# Mutating a nanobody against L-dopachrome isomerase

The target is L-dopachrome isomerase from Schizopora paradoxa: MPFIQLETNIKVEDSKTLVTKLSKLSSRLLGRPESLILVKYTHNEALCFDGTFEPAFCLQAASLGDFSPEKNPGLIAEYTAFLKENLPGADDKRGFVVFHDPGPDSIGFTGTTIAQLLKKAKEGSQ

The starting nanobody, numbered sequentially rather than by an antibody scheme: QVQLVESGGGLVQPGRSLRLSCAASGYTFSILFVAWYRQAPGKQRELVASILGDGKTEYADSVKGRFTISRDNGKNTVYLQMNSLKPEDTAVYYCNVFFGSYWGQGTQVTVSS

Predicted starting complex, target first:
Amino acid sequence: MPFIQLETNIKVEDSKTLVTKLSKLSSRLLGRPESLILVKYTHNEALCFDGTFEPAFCLQAASLGDFSPEKNPGLIAEYTAFLKENLPGADDKRGFVVFHDPGPDSIGFTGTTIAQLLKKAKEGSQ
Amino acid sequence: QVQLVESGGGLVQPGRSLRLSCAASGYTFSILFVAWYRQAPGKQRELVASILGDGKTEYADSVKGRFTISRDNGKNTVYLQMNSLKPEDTAVYYCNVFFGSYWGQGTQVTVSS
């Protein structure tokens, strides 16, 4: 269920190629099928870091059970490397990579929560 | 609570086939997303194949055309048919549901000439 949001003041000419690359990277890093990965790219010319509009970025990733103090440094290193390779002029001192686990009661799919999907699956196994 | 049991691994020569089974108790596979993963020594666990509740399948590029994931709802079992095996397919294979962090012991597949 990963939801990856990239916001940057760096304009990318082929943003669809960027998001498909980010989707494949996230599938590999998080071990989730791309069919459950949502990726958003936003160009925001008014994105400001350190009071300036020099190249900057923020990547936010929400996922269930994929983040921990042990895993996060490696995940952040991989996402940072991706951003430096794919965002022209990106500087790793001018952006954040932020992870969030919403918990199974606070993320929905197919009209219900993940918690309710799991509960229904358990009740149906009799 | 939830138990996922992998079986069907073994030692085979390159070019041969194996069929892995993932049996579940405590879950109904027909409404869950199920995937096969593998982990070679010294490497991270990687996604190999997945099957969704509606039957849609996805595969890692390294196994496309050689592996087939399938589900038998009557037996509450998911399979991985592995054809044209290569030494680089050597790993412990695991099944899991997408929302869970439950990992069984896995089943060893060794492809060696």
């Amino acid at each position: 269920m990963p939801f990856i949001q990239l916001e940057t003041n760096i304009k990318v000419e082929d943003s669809k190629t960027l998001v498909t690359k980010l989707s494949k990277l996230s599938s590999r890093l998080l071990g989730r099928p791309e069919s459950l990965i949502l990726v958003k790219y936003t160009h925001n010319e008014a994105l400001c870091f350190d009071g300036t509009f020099e190249p900057a970025f923020c990547l936010q990733a929400a996922s269930l059970g994929d983040f921990s103090p042990e895993k996060n440094p490696g995940l952040i290193a991989e996402y940072t490397a991706f951003l430096k390779e794919n965002l022209p002029g990106a500087d790793d001192k001018r952006g954040f990579v932020v992870f969030h686990d919403p918990g199974p009661d606070s993320i929905g799919f197919t009209g219900t929560t993940i918690a309710q999907l799991l509960k229904k699956a358990k009740e149906g196994s009799q | 609570q939830v138990q996922l049991v992998e079986s069907g691994g073994g030692l085979v020569q390159p070019g041969r086939s194996l069929r892995l089974s993932c049996a579940a108790s405590g879950y109904t596979f027909s409404i869950l997303f199920v995937a096969w993963y593998r982990q070679a020594p010294g490497k991270q666990r990687e996604l190999v194949a997945s099957i969704l509740g509606d039957g849609k399948t996805e595969y890692a590029d390294s196994v496309k055309g050689r592996f087939t994931i399938s589900r038998d709802n009557g037996k509450n079992t998911v399979y991985l048919q592995m054809n044209s095996l290569k030494p680089e397919d050597t790993a412990v294979y695991y099944c899991n549901v997408f929302f869970g962090s439950y990992w069984g012991q896995g089943t060893q597949v060794t492809v060696s000439s």

Every structure and outcome here is a computer model's view of the interface, and none was measured in a lab.

## Round 1: F33T and S50D

With F33T in CDR1 and S50D in CDR2, predicted affinity decreases sharply. In the starting design, the binder's F33 rests against target L36 and F109, and its S50 touches target P33. The model cannot place the mutant reliably. Removing an aromatic ring from a greasy patch could be costly, as could putting a charge beside a proline, but the two effects cannot be separated.

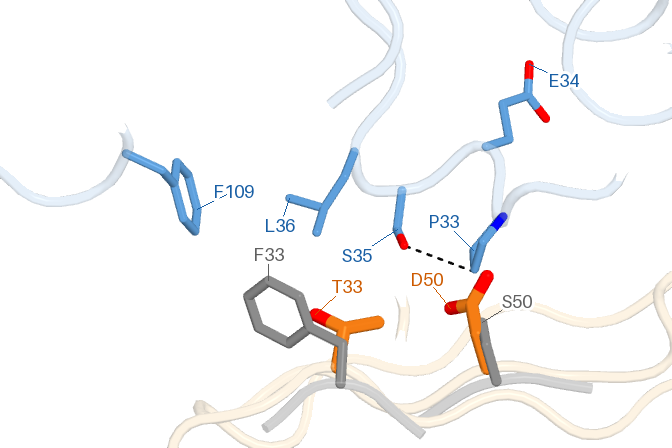
F33T and S50D near target P33, L36 and F109, with old side chains in gray, new ones in orange and target residues in blue. These views use one predicted model apiece and draw its polar contacts as dashes; the description keeps to bonds found in a majority of the models.

## Round 2: Y27I and T28S

The CDR1 pair Y27I and T28S outperforms the starting design in silico. The binder's I27 keeps the tyrosine's contacts with target A121 and K122 and adds a backbone hydrogen bond to S125. Serine at position 28 retains the backbone-to-backbone bond with target A121, though it gives up threonine's side-chain bonds to the backbone of A121, G124 and S125. In CDR3, the binder's Y102 gains a hydrogen bond to target K122.

Smaller side chains may let the loop settle more comfortably against this helix, although neither mutation can take the credit alone. Both are carried forward in the parent sequence, the best design so far.

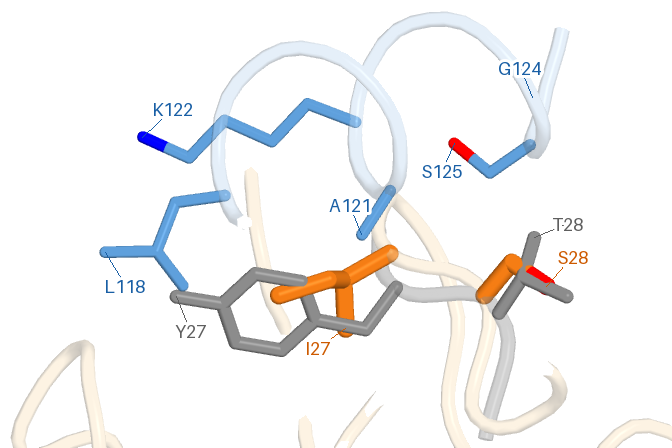
Y27I and T28S beside target A121, K122, G124 and S125.

## Round 3: L32Y and S50L

Combining L32Y in CDR1 with S50L in CDR2 leaves the design far behind the parent sequence in the prediction. The binder's L32 normally touches target A121, and S50 touches target P33, but the mutant has no dependable binding arrangement. Both replacements add bulk, so crowding at either site is a possible cause.

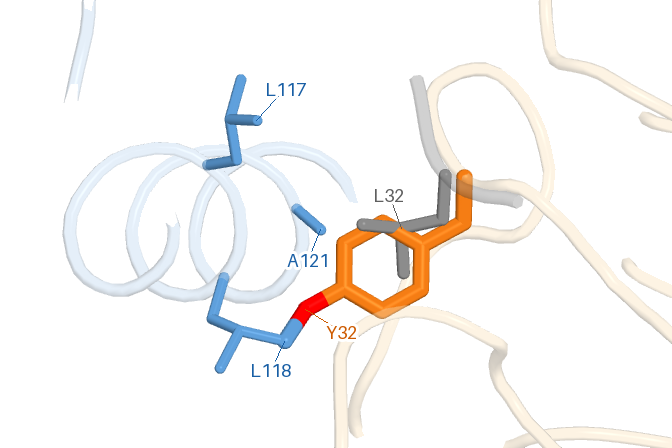
L32Y with target L117, L118 and A121.

## Round 4: L32K

On its own, L32K is greatly inferior by the score. Leucine lies against target A121, whereas lysine finds no consistent partner, and the binder's L52 also loses touch with target L36. An alanine on a leucine-rich helix offers little to a positive charge, which probably explains the poor fit.

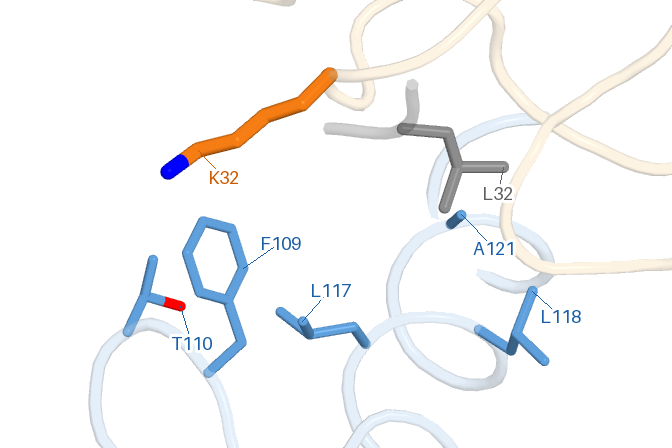
L32K near target F109, L117, L118 and A121.

## Round 5: F98V

Predicted affinity increases with F98V in CDR3. The binder's phenylalanine touches target P33 and L36 and makes a backbone hydrogen bond to R32. Valine preserves that bond and the P33 contact but no longer reaches L36, and neither does the binder's L52.

Lost contacts alone do not explain an improvement. Perhaps a compact hydrophobic residue fits beside this target loop with less strain. F98V joins Y27I and T28S in the parent sequence.

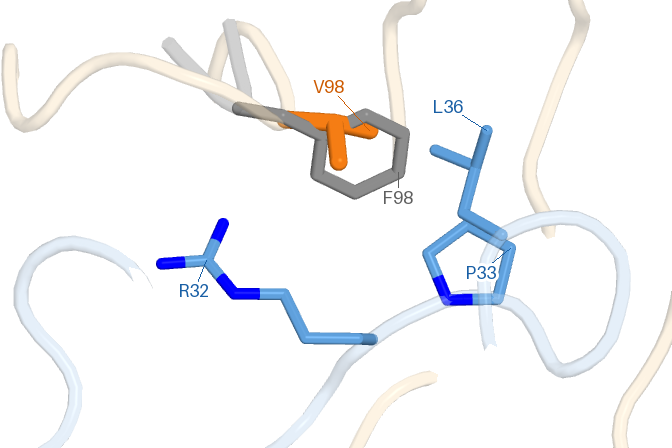
F98V next to target R32, P33 and L36.

## Round 6: S28H

The CDR1 mutation S28H underperforms the parent sequence in silico. At this stage, the binder's S28 bonds backbone to backbone with target A121 and touches S125. Histidine keeps both interactions, then adds contact with target G124 and a hydrogen bond to its backbone. The extra interactions do not account for the decline, though a bulky ring may be awkward at the tip of the helix.

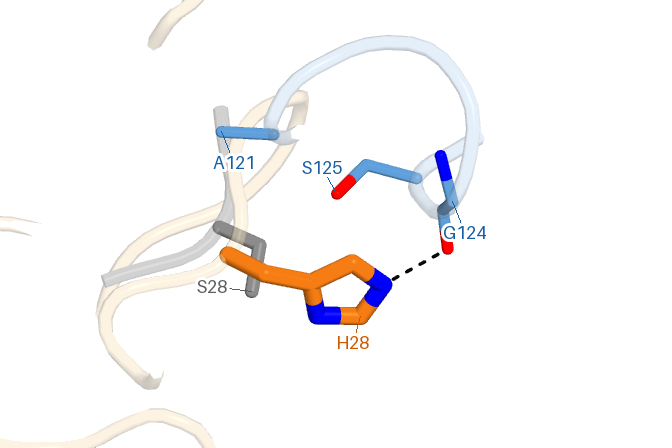
S28H alongside target A121, G124 and S125.

## Round 7: G26N and I27D

Changing neighboring CDR1 residues with G26N and I27D brings a large drop in predicted affinity. In the parent sequence, both positions hydrogen-bond to target S125 through their backbones, and I27 also leans on target A121 and K122. The mutant's placement is too uncertain to read contacts from. Aspartate might seem a natural partner for K122, but it removes nonpolar surface, while replacing glycine may restrict the loop's shape.

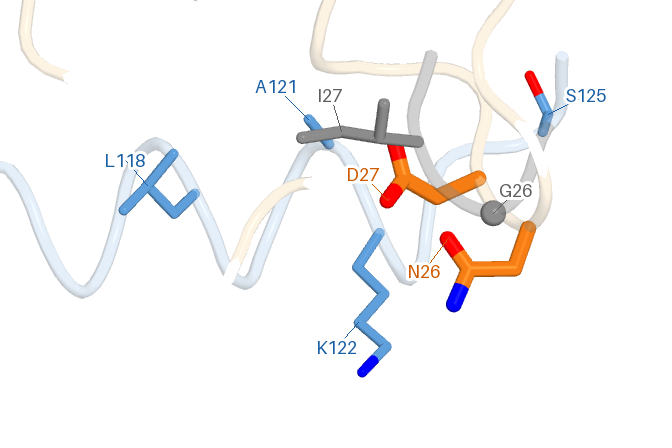
G26N and I27D near target L118, A121, K122 and S125.

## Round 8: I27Y and E58Y

Restoring the CDR1 tyrosine with I27Y while adding E58Y in CDR2 comes out far behind in the prediction. The binder's Y27 touches target L118, A121 and K122 but lacks the backbone bond to S125. Its F99 gains target L118 and loses L36, and its Y102 stops bonding to K122.

At binder position 58, glutamate touches target P33 and hydrogen-bonds to the backbone of E34 and S35, as well as to the S35 side chain. Tyrosine merely rests against P33 and E34. Losing that polar network is a plausible cost, though both ends of the interface change at once.

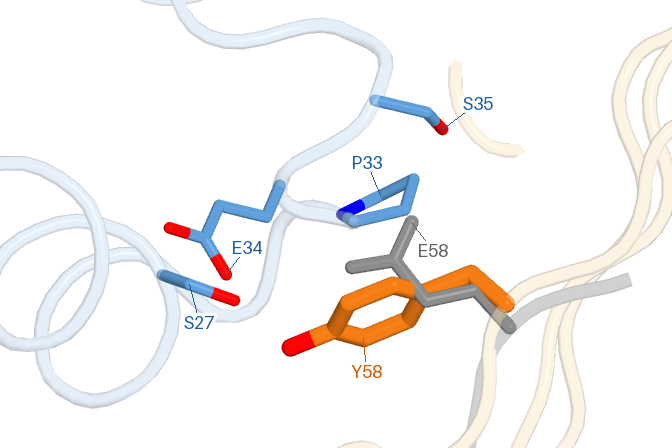
E58Y with target P33, E34 and S35.

## Round 9: I31F and L32E

Together, I31F and L32E in CDR1 underperform by a wide margin in silico. The binder's I31 sits against target K120 and A121, but the larger phenylalanine holds no stable contact. E32 still touches target A121, now presenting a charge to a nonpolar side chain.

Elsewhere, the binder's F99 gains target L118, while I27 loses K122 and framework residue L47 loses G31 and R32. These scattered changes suggest that the whole nanobody shifts.

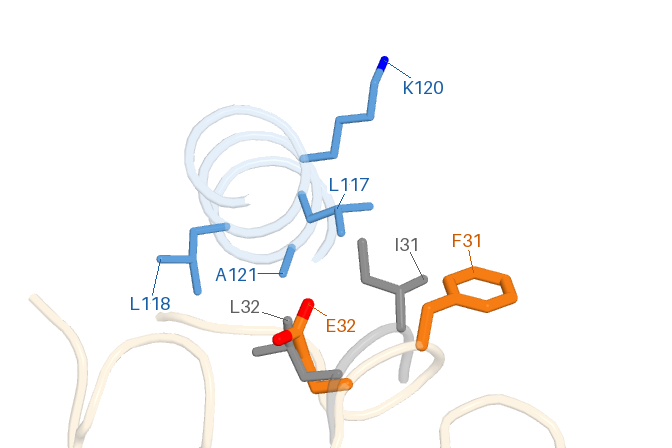
I31F and L32E beside target L117, L118, K120 and A121.

## Round 10: L32Y

Tested alone, L32Y is inferior to the parent sequence by the score. Where leucine touches only target A121, tyrosine also reaches L117 and L118 and hydrogen-bonds to their backbone. However, the binder's I27 loses target K122, so the ring may make room for itself at the expense of the loop's fit.

The decline is milder than in round 3. That hints that S50L added to the earlier damage, although the parent sequence has since acquired F98V.

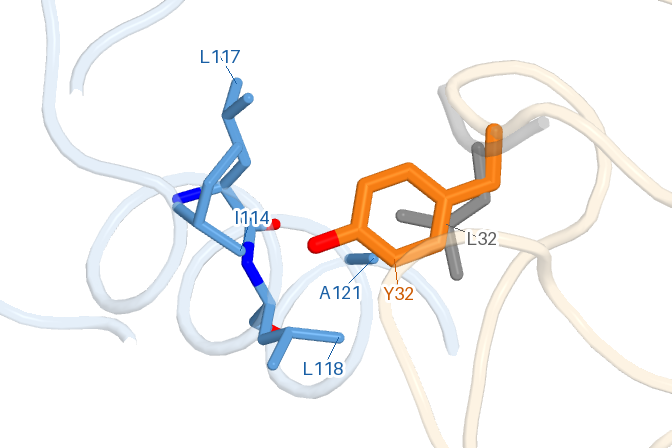
L32Y against target I114, L117, L118 and A121.

## Round 11: G26V

Predicted affinity decreases steeply with G26V in CDR1. The position's backbone bond to target S125 survives, and the binder's L32 gains contact with target L118. Target K122, however, loses its contacts with the binder's V2 and I27 and its hydrogen bond with Y102. Glycine allows backbone angles that branched valine resists, and that freedom may help gather these residues around the lysine.

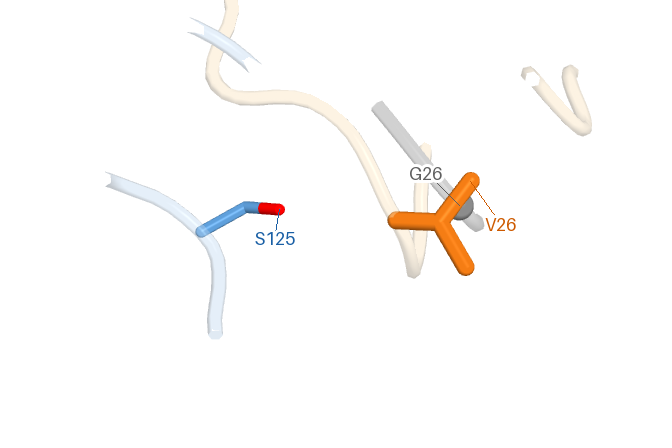
G26V next to target S125.

## Round 12: L52S and V98S

The design with L52S in CDR2 and V98S in CDR3 comes out behind in the prediction. The binder's L52 only grazes target S35, and serine there has no lasting contact. S98 keeps the backbone bond to target R32 but loses valine's contact with P33, while the binder's F99 picks up target L118.

Alongside round 5, this suggests that position 98 benefits from being small only while it can still cover the proline. L52S may also contribute.

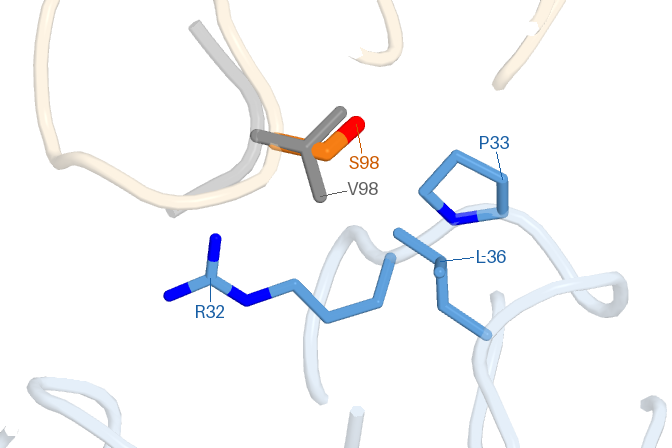
V98S near target R32, P33 and L36.

## Round 13: F33N and S50I

Pairing F33N in CDR1 with S50I in CDR2 proves far inferior by the score. Asparagine only brushes target L36 and F109, where phenylalanine makes firm contact. Isoleucine touches target P33 just as serine does, but the binder's L47 loses target G31 and R32. A small polar amide is probably a poor cover for the hydrophobic patch, and extra bulk at position 50 may displace the nearby framework.

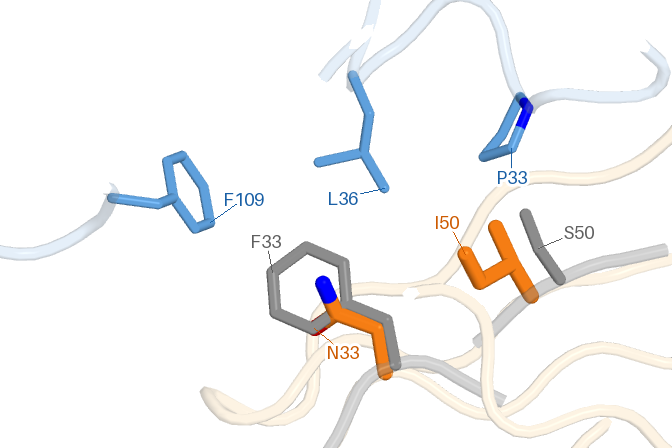
F33N and S50I with target P33, L36 and F109.

## Round 14: S28T and E58Y

Reverting CDR1 with S28T and introducing E58Y in CDR2 causes a large decrease in predicted affinity. The binder's T28 keeps the backbone bond to target A121 and adds side-chain bonds to the backbone of A121 and S125. Its Y102 also gains close contact with target K122.

Y58, though, has no persistent contact, so glutamate's bonds to target E34 and S35 disappear. E58Y is shared with round 8 and is the likelier culprit, although neither round isolates it.

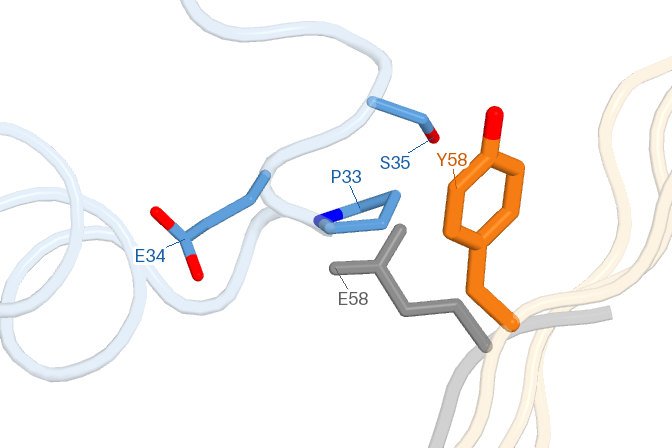
E58Y beside target P33, E34 and S35.

## Round 15: E58R

The charge reversal E58R in CDR2 heavily underperforms the parent sequence in silico. Arginine just skims target S35 and makes none of glutamate's hydrogen bonds. The binder's L47 loses target G31 and R32, while Y102 gains close contact with K122.

A positive residue might look attractive near target E34, but glutamate bonds to that residue's backbone. The loop seems to need a hydrogen-bond acceptor here, and arginine's side chain is a donor.

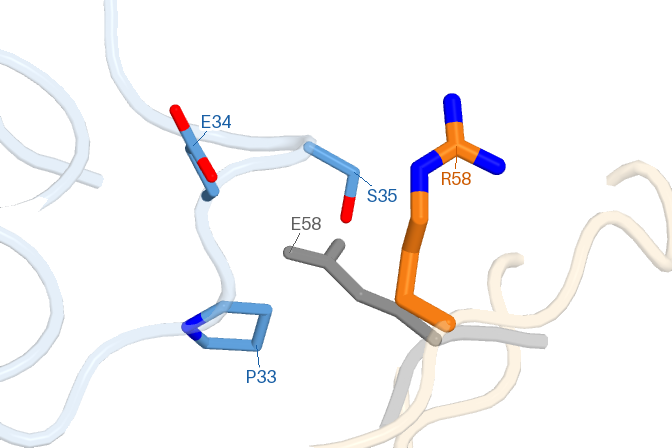
E58R near target P33, E34 and S35.

## Round 16: I31M and E58N

With I31M in CDR1 and E58N in CDR2, predicted affinity decreases. Methionine fails to hold isoleucine's contacts with target K120 and A121. Asparagine keeps a hydrogen bond to target S35 but loses the P33 contact and the bonds to the loop's backbone. Again the binder's L47 loses target G31 and R32, and Y102 moves against K122.

The setback is smaller than with tyrosine or arginine at position 58, perhaps because a short, neutral acceptor can do part of glutamate's job.

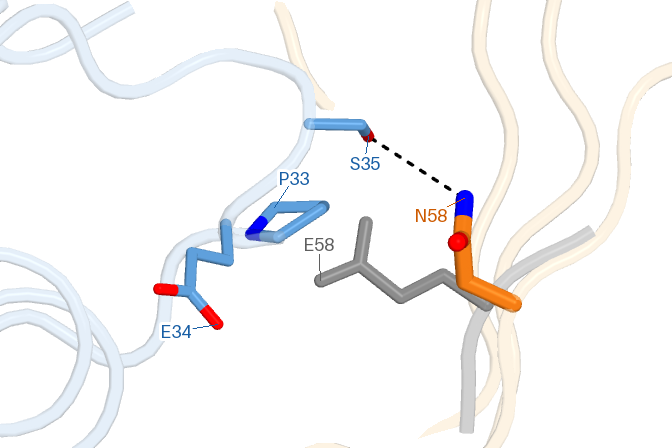
E58N alongside target P33, E34 and S35.

## Round 17: F33R and F99N

F33R in CDR1 plus F99N in CDR3 finishes far behind the parent sequence in the prediction. The binder's F33 covers target L36 and F109, and its F99 nestles among target M1, L36, F109, I114 and L117. With both rings replaced, the model finds no convincing way to seat the nanobody. Charged and polar side chains probably cannot fill this hydrophobic site, though each mutation's share is unknown.

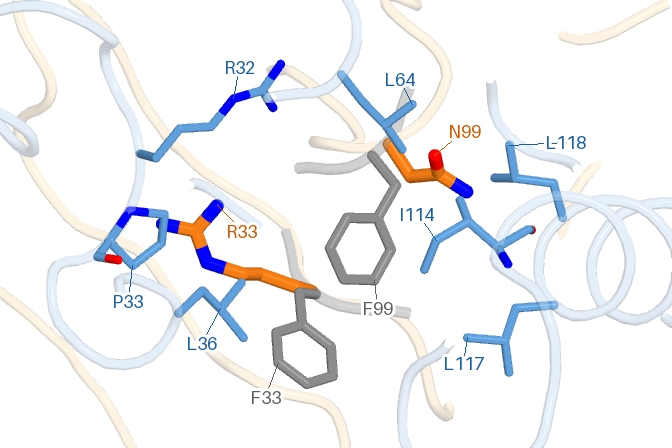
F33R and F99N, with the variant laid onto the earlier design's pose, near target P33, L36, I114 and L117.

## The final design

The best design is the one from round 5, carrying Y27I, T28S and F98V. It far outperforms the starting nanobody in silico, and its predicted interface is moderately confident.

Its sequence is: QVQLVESGGGLVQPGRSLRLSCAASGISFSILFVAWYRQAPGKQRELVASILGDGKTEYADSVKGRFTISRDNGKNTVYLQMNSLKPEDTAVYYCNVVFGSYWGQGTQVTVSS

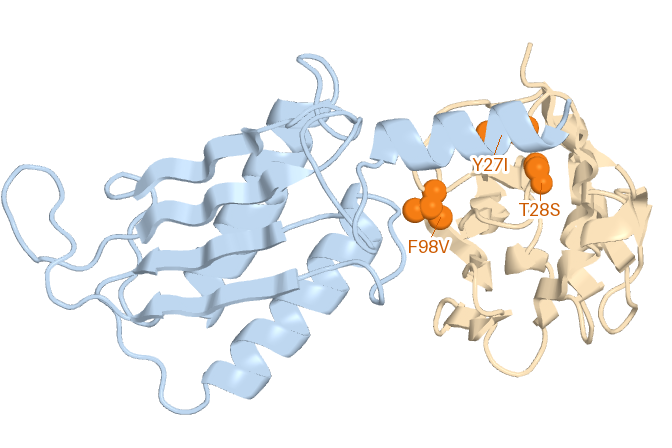
The final complex, with the target in pale blue, the binder in pale orange and the side chains that differ from the start as orange spheres.

## What this target wants from a binder

At the hydrophobic patch around target L36 and F109, the predictions favor keeping the binder's F33 and F99. Polar or charged replacements fare very poorly, although they always come with a second mutation.

Along the target loop from G31 to S35, they favor glutamate at binder position 58 to accept hydrogen bonds, and a compact hydrophobic residue such as valine at 98 to cover P33. The best design also keeps a small serine at 50, with framework residues Y37 and L47 holding the loop's edge.

Against the target helix from K120 to S125, the predictions favor flexible G26, the I27 and S28 pair, and aliphatic I31 and L32. This arrangement preserves the backbone bonds to target A121 and S125 and lets the binder's V2, I27 and Y102 gather around K122.

The models disfavor charge at binder position 32, arginine or tyrosine at 58, and added bulk at 26, 28, 31, 32 or 50, though the evidence at 31 and 50, and for tyrosine at 58, comes only from paired mutations. A side chain that adds contacts can still lower predicted affinity, so the fit of the whole interface appears to matter more than the reach of any one residue.